# Side-chain changes in an antibody Fv modelled against a phage gp6-like connector protein

The target is a phage gp6-like head-tail connector protein from Erysipelotrichaceae, possibly a single domain of it. The binder is an antibody Fv.

Target sequence: MDKILEKVKVALRIKNSTAYDDEIETYIRACLYDLDRLNIVYEPDDPEDEIITCIICYVKSKFGSGNESYKESMKAAYRDLRMAIFLDKSHRW

Starting design: VH: QVQLQQSGPEVVKPGASVKMSCKASGYNFDVSFMHWVRQKPGQGLDWIGYIFVDLGYTDYDEKFKGKATLTSDTSTSTAYMELSSLRSEDTAVYYCARQDYEGPPPKDDDYWGQGTLVTVSS VL: DIVMTQSPDSLAVSLGERVTMNCKSSQSLISKNVKKNKLAWYQQKPGQSPKLLIYWASTRASGVPDRFSGSGSGTDFTLTISSVQAEDVAVYYCQQYVNLYTFGGGTKLEIK

Modelled complex:
């Protein structure tokens, strides 16, 4: 979690704040649960860059007060990346 | 504190449908998974299915496909299960549950509703 | 589908005795993501909702007494109560959460 949280916080441009850590961790866990139900395999303590990118898209679709159009584009990006990873046999169980 | 409050008992006739609710509080319902479990009188636990609230994704045990329908309403933090074409063997207590012990890193919390008794009698 | 088989169906023991009960799955429950077994144990006391005791086969849930322990890997799992207390009268269920989250049939524990 700590490595994932730090990478996500860099992408959100809040690296030096802990004010949102619990909320962001909640989104990260929901994303990882969604990937796990699809049997997408990744390194649990230090996930591959494409997994991290997928997590960042999901978190951006939920976090902050950004406009709904931006959040929808991030959710669409999450679905596309998740599908691409799922079809790649090297990430399957 | 996490709470799951289920709707009250139902007494219905064979062939009817019933829709029960599970109101969640104390956590972020919008990005959660909600599970449903059946327990017939004097019998064990039967997993029915789950819903991932954010994406609306559902999955069911094969014997409940076409029998159970899972939905949710984020504005009221409420999950729903509808059971159709009820028969006497559907008489049971039905639980909602937040089973969030999966994923890295794990959370070791789970929470169950109090159960909804559905009685199907002629 | 993953079939979960529990044994025995029931046990009757004296207070303070050590109890073991078994759970067998039709397929390996080892998850590649967490490299642990996706197996949970639940306790259901009479008239109550189920309560999580153990997850990942051997990790005690928060607030669960040390007398409860889980062991096993792959397809064969055991729940142990080192010294049975009166409040341990319940039905115990194993559950796989690899796919479709199937429960075992349960083991009923009673005090002689």
């Amino acid at each position: 979690m700590d490595k994932i949280l730090e990478k996500v916080k860099v992408a959100l441009r809040i690296k030096n704040s802990t004010a949102y850590d619990d909320e962001i961790e909640t989104y990260i866990r929901a994303c990882l649960y969604d990937l796990d139900r699809l049997n997408i395999v990744y390194e649990p303590d230090d996930p591959e860059d494409e997994i991290i990118t997928c997590i960042i898209c999901y978190v951006k679709s939920k976090f902050g007060s950004g406009n709904e159009s931006y959040k929808e584009s991030m959710k669409a990006a999450y679905r596309d990346l998740r599908m691409a990873i799922f079809l790649d046999k090297s990430h399957r169980w | 504190q996490v709470q799951l409050q289920q709707s009250g008992p139902e007494v219905v006739k064979p062939g009817a449908s019933v829709k029960m609710s599970c109101k969640a509080s104390g956590y972020n319902f919008d990005v959660s998974f909600m599970h449903w479990v059946r327990q017939k009188p004097g019998q064990g636990l039967d997993w029915i299915g789950y819903i991932f609230v954010d994406l609306g994704y559902t999955d069911y045990d094969e014997k409940f496909k076409g029998k159970a329908t899972l939905t949710s309403d984020t504005s009221t933090s409420t999950a729903y299960m509808e059971l159709s074409s009820l028969r006497s063997e559907d008489t049971a207590v039905y639980y909602c549950a937040r089973q969030d012990y999966e994923g890295p890193p794990p959370k070791d919390d789970d929470y169950w509703g109090q159960g909804t008794l559905v009685t199907v009698s002629s | 589908d993953i079939v979960m088989t529990q044994s025995p169906d029931s046990l009757a023991v004296s207070l303070g005795e050590r109890v073991t009960m078994n759970c067998k799955s039709s397929q390996s429950l080892i998850s590649k993501n967490v490299k642990k077994n996706k197996l949970a144990w639940y306790q259901q006391k009479p008239g109550q909702s189920p309560k999580l005791l153990i997850y990942w086969a051997s990790t005690r849930a928060s607030g669960v007494p040390d007398r409860f322990s889980g062991s096993g890997s792959g397809t064969d799992f055991t729940l142990t109560i080192s010294s049975v207390q009166a409040e341990d009268v319940a039905v115990y269920y194993c559950q796989q959460y690899v796919n479709l989250y199937t429960f075992g049939g349960g083991t009923k524990l009673e005090i002689k």

The site is largely helical, with aromatic residues (Tyr27, Tyr33, Tyr58) among acidic (Asp34, Asp36) and basic ones (Arg37, Lys62, Lys75). The heavy chain covers most of it, while the light chain reaches Asp36 and the loop from Ile40 to Tyr42.

Binder residues carry the prefix H: or L: and are numbered sequentially along each chain; target residues have no prefix. Each variant is built from and compared with the baseline, the best design so far. All structures and effects on binding described here are computed, not measured.

## 1. L:N33S

L:N33S is predicted to be harmless, without offering a gain. In CDR-L1, L:Asn33 hydrogen-bonds to Asp36 and the backbone of Ile40 and Tyr42, and rests against Tyr42. The shorter serine only grazes this loop, and L:Tyr101 loses its hydrogen bond to Tyr33. These bonds apparently contribute little net stability. The baseline stands.

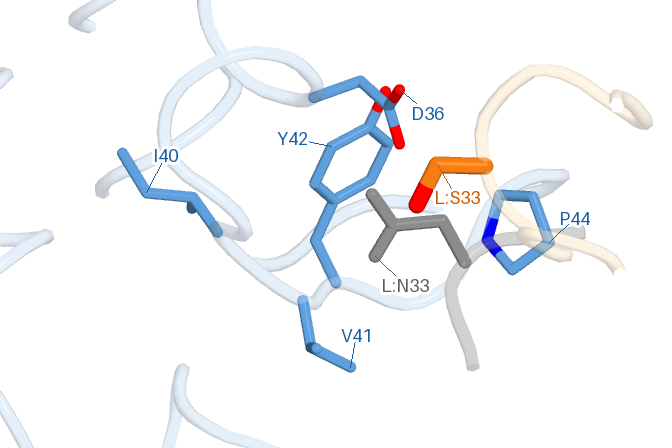
L:N33S beside Asp36, Ile40 and Tyr42, with the old side chain gray, the new one orange and target residues blue. Dashes in these pictures mark polar contacts in a single prediction; some don't hold up in repeat predictions, and the text doesn't count them.

## 2. H:P106I

With H:P106I, predicted affinity decreases, and the change is discarded. H:Pro106, in CDR-H3, has no stable contact with the target, yet the variant cannot be placed reliably. Lost contacts cannot explain this; the proline ring may instead restrain the loop's shape.

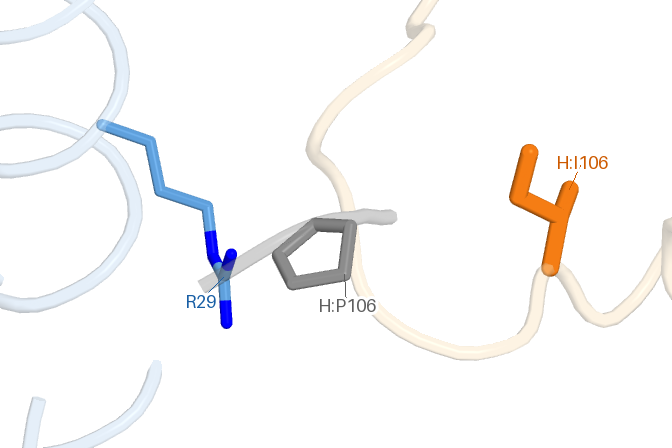
H:P106I near Arg29, with the variant overlaid on the baseline pose.

## 3. H:L55V

H:L55V is expected to hurt and is not kept. H:Leu55 of CDR-H2 lies against Lys75, whereas valine meets Met83 and Leu87 in a different pose. The shorter, β-branched side chain may be unable to reach the hydrocarbon stem of the lysine.

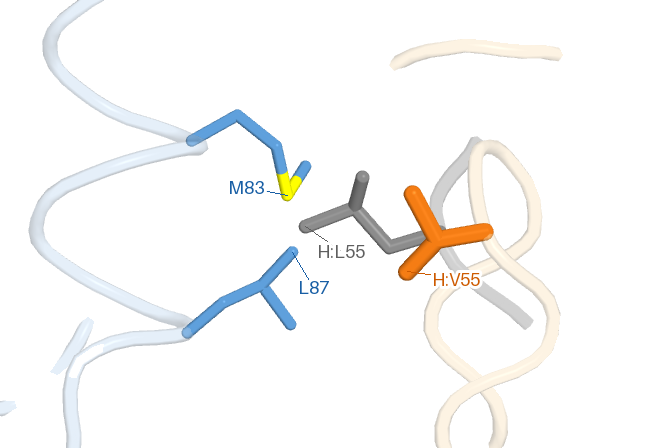
H:L55V with Met83 and Leu87, the baseline binder overlaid on the variant's pose.

## 4. H:F33W + H:P105Y

The modelled interface improves greatly with H:F33W + H:P105Y, which becomes the baseline. In CDR-H1, H:Phe33 touches only Tyr33, while tryptophan also covers Ala30, Asp34 and Arg37. In CDR-H3, H:Pro105 has no lasting contact, but tyrosine packs against Met1 and Leu32 and hydrogen-bonds to Asp45 and the backbone of Met1 and Pro44. Its own backbone bonds to Arg29 and Tyr33.

A ring tipped with a hydroxyl plausibly suits this patch of nonpolar surface and exposed backbone. Meanwhile, Arg37 exchanges its packing with H:Tyr57 for a salt bridge to H:Glu102 and a hydrogen bond to L:Tyr101. This variant alone cannot apportion the gain between the two changes.

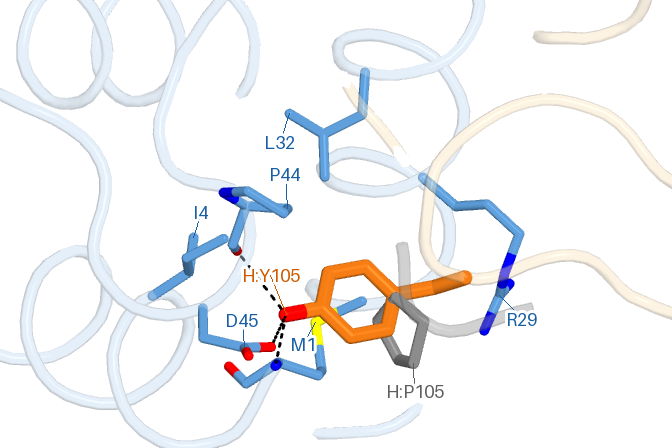
H:P105Y among Met1, Arg29, Leu32, Pro44 and Asp45.

## 5. H:D54S

H:D54S is expected to be a much weaker binder and is dropped. H:Asp54, in CDR-H2, forms salt bridges with Lys62 and Lys75 and a hydrogen bond with Tyr58. With serine, no dependable pose emerges. A small neutral hydroxyl presumably cannot replace a carboxylate held between two positive charges.

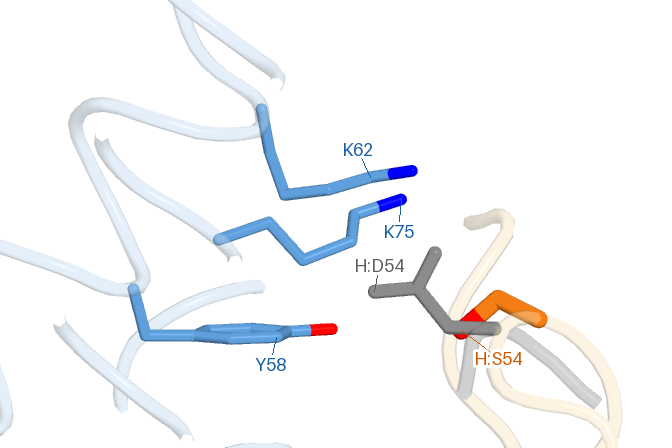
H:D54S by Tyr58, Lys62 and Lys75, with the variant overlaid on the baseline pose.

## 6. H:Y105D

Predicted affinity decreases sharply with H:Y105D, so the tyrosine stays. Its packing on Met1 and Leu32 and its hydrogen bonds vanish, and the binder shifts to a pose in which aspartate merely brushes Lys62. Aspartate probably lacks the necessary reach and nonpolar surface, and Asp45 could repel it.

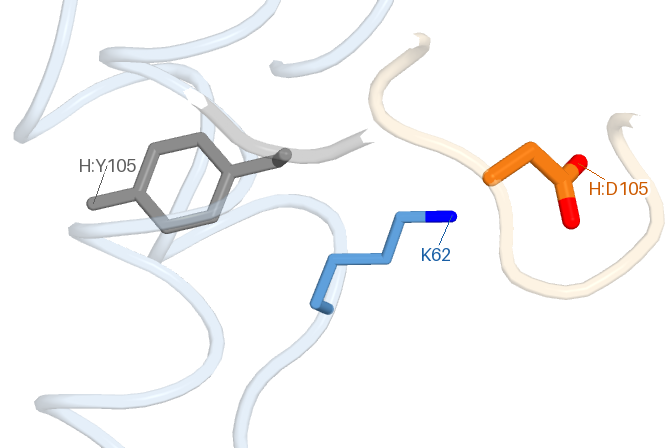
H:Y105D near Lys62, with the baseline binder overlaid on the variant's pose.

## 7. H:F52M + H:P106L

H:F52M + H:P106L is predicted to be harmful, and neither change is retained. H:Phe52 of CDR-H2 rests on Asp34 and Tyr58; in the variant's altered pose, methionine contacts Leu38 and Met83. H:Leu106 packs on Ala30 and Tyr33, where proline only skims Tyr33. Losing either the flat aromatic ring or the loop's rigidity could be responsible.

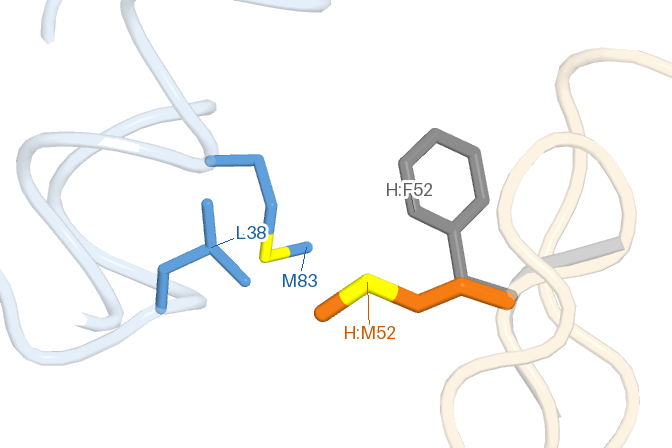
H:F52M with Leu38 and Met83, the baseline binder overlaid on the variant's pose.

## 8. H:D54W + H:D100Y

With H:D54W + H:D100Y, the modelled interface deteriorates severely, and the pair is rejected. Tryptophan lies against Tyr58, Lys62, Lys75 and Tyr78 but gives up both of the aspartate's salt bridges. In CDR-H3, H:Asp100 scarcely meets Tyr33, and tyrosine finds no steady partner. Contacts of H:Leu55 with Tyr78, H:Tyr57 with Arg82 and H:Glu102 with Arg37 also disappear. Although the changes are not separated, the result agrees with H:D54S in suggesting that position 54 needs its charge.

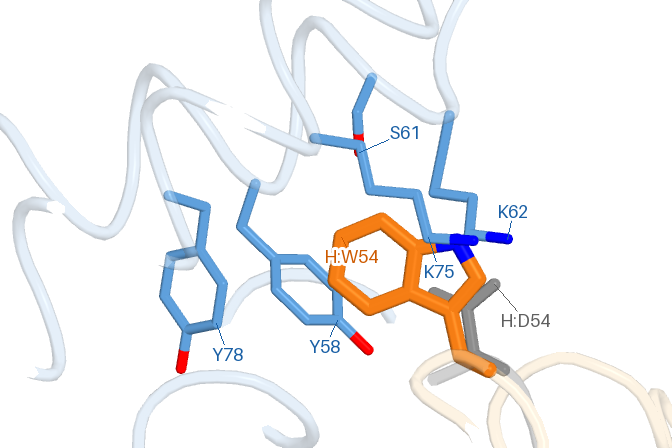
H:D54W among Tyr58, Lys62, Lys75 and Tyr78.

## 9. H:N28D + L:N33D

H:N28D + L:N33D is expected to hurt considerably and is set aside. H:Asn28 of CDR-H1 lightly touches Thr26 and Tyr27, while L:Asn33 hydrogen-bonds to Asp36 and packs on Tyr42. The variant has no reliable pose. Since serine is tolerated at L:33, repulsion from Asp36 is a likelier cause than a lost hydrogen bond, though H:Asp28 may also contribute.

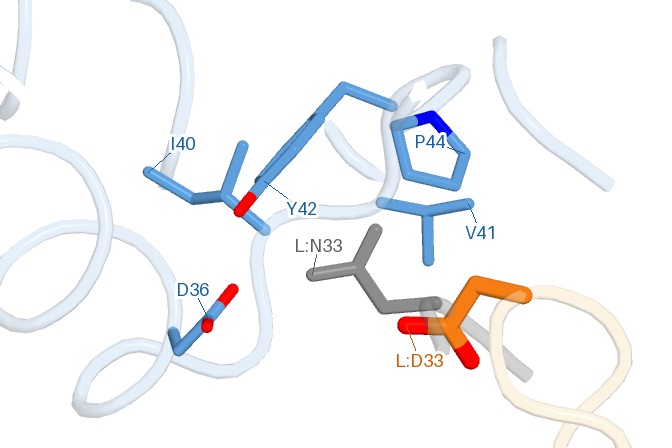
L:N33D beside Asp36, Ile40, Val41, Tyr42 and Pro44.

## 10. H:L55K

H:L55K is predicted to be very harmful, and leucine remains. H:Leu55 packs against Lys75 and Tyr78 in this baseline, whereas lysine ends up on Met83 in another pose. A positive charge is probably unwelcome beside Lys75. Together with the valine result, this points to a need for an uncharged side chain of adequate reach.

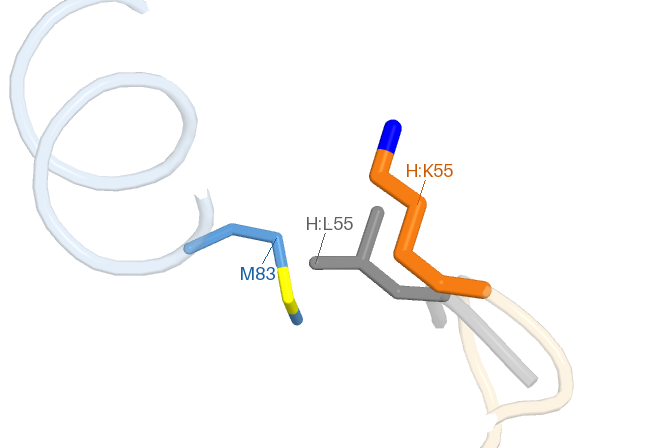
H:L55K near Met83, with the baseline binder overlaid on the variant's pose.

## 11. H:Y50I

For H:Y50I, predicted affinity decreases steeply, leaving the baseline in place. H:Tyr50 of CDR-H2 lies against Arg37; isoleucine holds no target contact, and the pose changes. An aromatic face can support a guanidinium group in a way that a short aliphatic chain cannot, which may account for the loss.

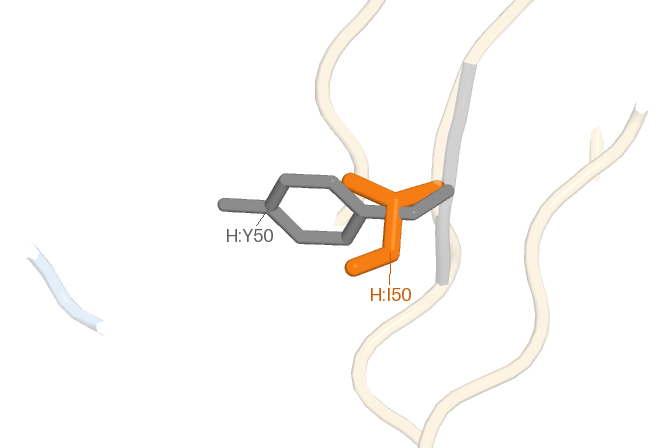
Close-up of H:Y50I, with the baseline binder overlaid on the variant's pose and no target residue near enough to draw.

## 12. H:Y57E

H:Y57E is predicted to be helpful and becomes the baseline. H:Tyr57, in CDR-H2, packs on Asp34 and Arg82. Glutamate instead forms salt bridges with Arg37, Arg79 and Arg82, which apparently outweigh its closeness to the negative Asp34. Arg37 gains a hydrogen bond from H:Tyr50 while losing its contacts with H:Trp33 and H:Glu102. The latter also ceases to crowd the like-charged Asp36.

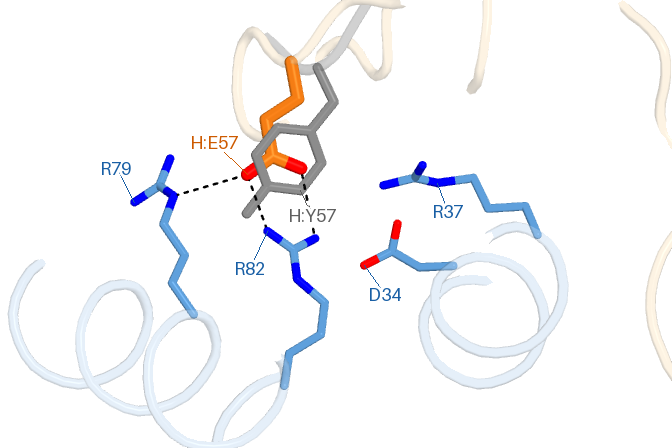
H:Y57E among Asp34, Arg37, Arg79 and Arg82.

## 13. H:E102Y + L:K38A

H:E102Y + L:K38A leaves predicted affinity about the same and is not adopted. In CDR-H3, tyrosine preserves the glutamate's packing on Tyr33 but not its hydrogen bond. In CDR-L1, alanine removes the salt bridge from L:Lys38 to Asp36. H:Phe52 gains contact with Ala30, while H:Pro104 leaves Leu32 and Tyr42. Neither polar interaction seems essential, although opposing effects could cancel.

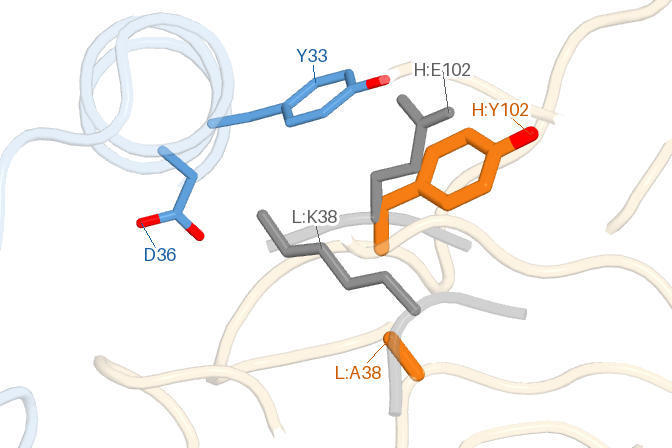
H:E102Y + L:K38A beside Tyr33 and Asp36.

## 14. H:E57D + L:S31F

H:E57D + L:S31F is expected to be a weaker binder, so the baseline is kept. Aspartate retains the bridges to Arg79 and Arg82 and stays close to Asp34, but loses Arg37. In CDR-L1, phenylalanine packs on Asp36 and Asn39, where serine only grazes Asp36 and Trp93. CDR-H3 also adjusts: H:Tyr101 meets Arg29 and Ala30, while H:Pro104 and H:Tyr105 lose some packing. The shorter acid may fail to span the arginines, but its effect is not isolated.

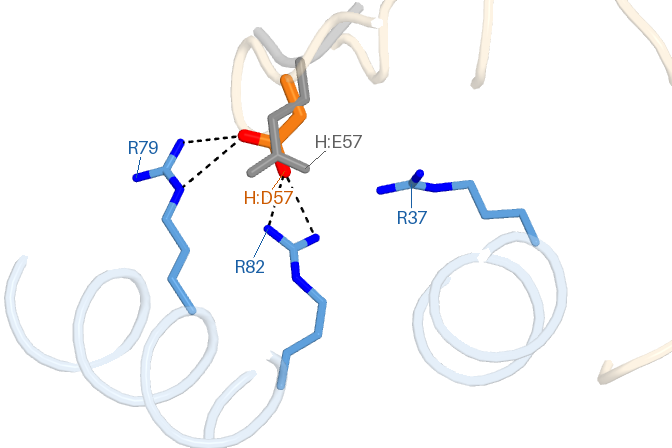
H:E57D with Arg37, Arg79 and Arg82.

## 15. H:W33F

H:W33F is expected to help, and this return to the starting residue is carried forward. Tryptophan covers Ala30, Tyr33 and Asp34; phenylalanine covers Tyr33, Asp34 and Arg37, while H:Val31 picks up Ala30. H:Tyr105 loses packing on Arg29, and L:Lys38 its bridge to Asp36. The smaller ring may fit better with H:Glu57 present. The result also suggests that H:P105Y drives the gain in variant 4, although it is never tested alone in the starting design.

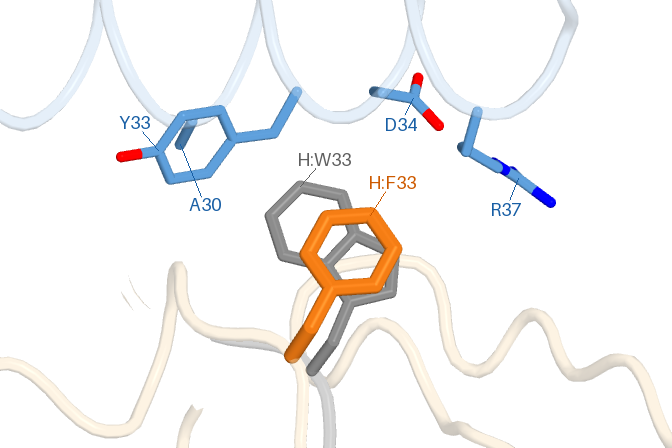
H:W33F against Ala30, Tyr33, Asp34 and Arg37.

## What the target asks of a binder

The best design is variant 15, which differs from the start by H:Y57E + H:P105Y. It has a confidently modelled interface and is expected to be a much stronger binder.

Final design: VH: QVQLQQSGPEVVKPGASVKMSCKASGYNFDVSFMHWVRQKPGQGLDWIGYIFVDLGETDYDEKFKGKATLTSDTSTSTAYMELSSLRSEDTAVYYCARQDYEGPYPKDDDYWGQGTLVTVSS VL: DIVMTQSPDSLAVSLGERVTMNCKSSQSLISKNVKKNKLAWYQQKPGQSPKLLIYWASTRASGVPDRFSGSGSGTDFTLTISSVQAEDVAVYYCQQYVNLYTFGGGTKLEIK

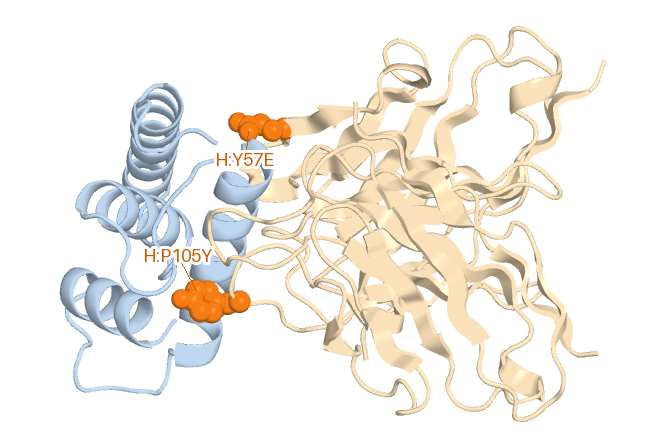
The final complex, with the target pale blue, the binder pale orange and the side chains that differ from the start as orange spheres.

The predictions favor an interface carried mainly by the heavy chain. Two acids answer the target's basic clusters: aspartate at H:54 between Lys62 and Lys75, and glutamate at H:57 among Arg37, Arg79 and Arg82. Tyrosine at H:105 supplies both packing and hydrogen bonds around Met1, Leu32 and Pro44. The models also prefer tyrosine at H:50 against Arg37, leucine at H:55 against Lys75 and Tyr78, and phenylalanine over tryptophan at H:33. Proline at H:106 appears worth keeping, as does phenylalanine at H:52, on less direct evidence.

The polar contacts of L:Asn33, L:Lys38 and H:Glu102 look more dispensable. The predictions argue against neutralizing H:54, shortening or positively charging H:55, removing the ring at H:50, and placing aspartate at H:105 or, less certainly, at L:33 beside Asp36.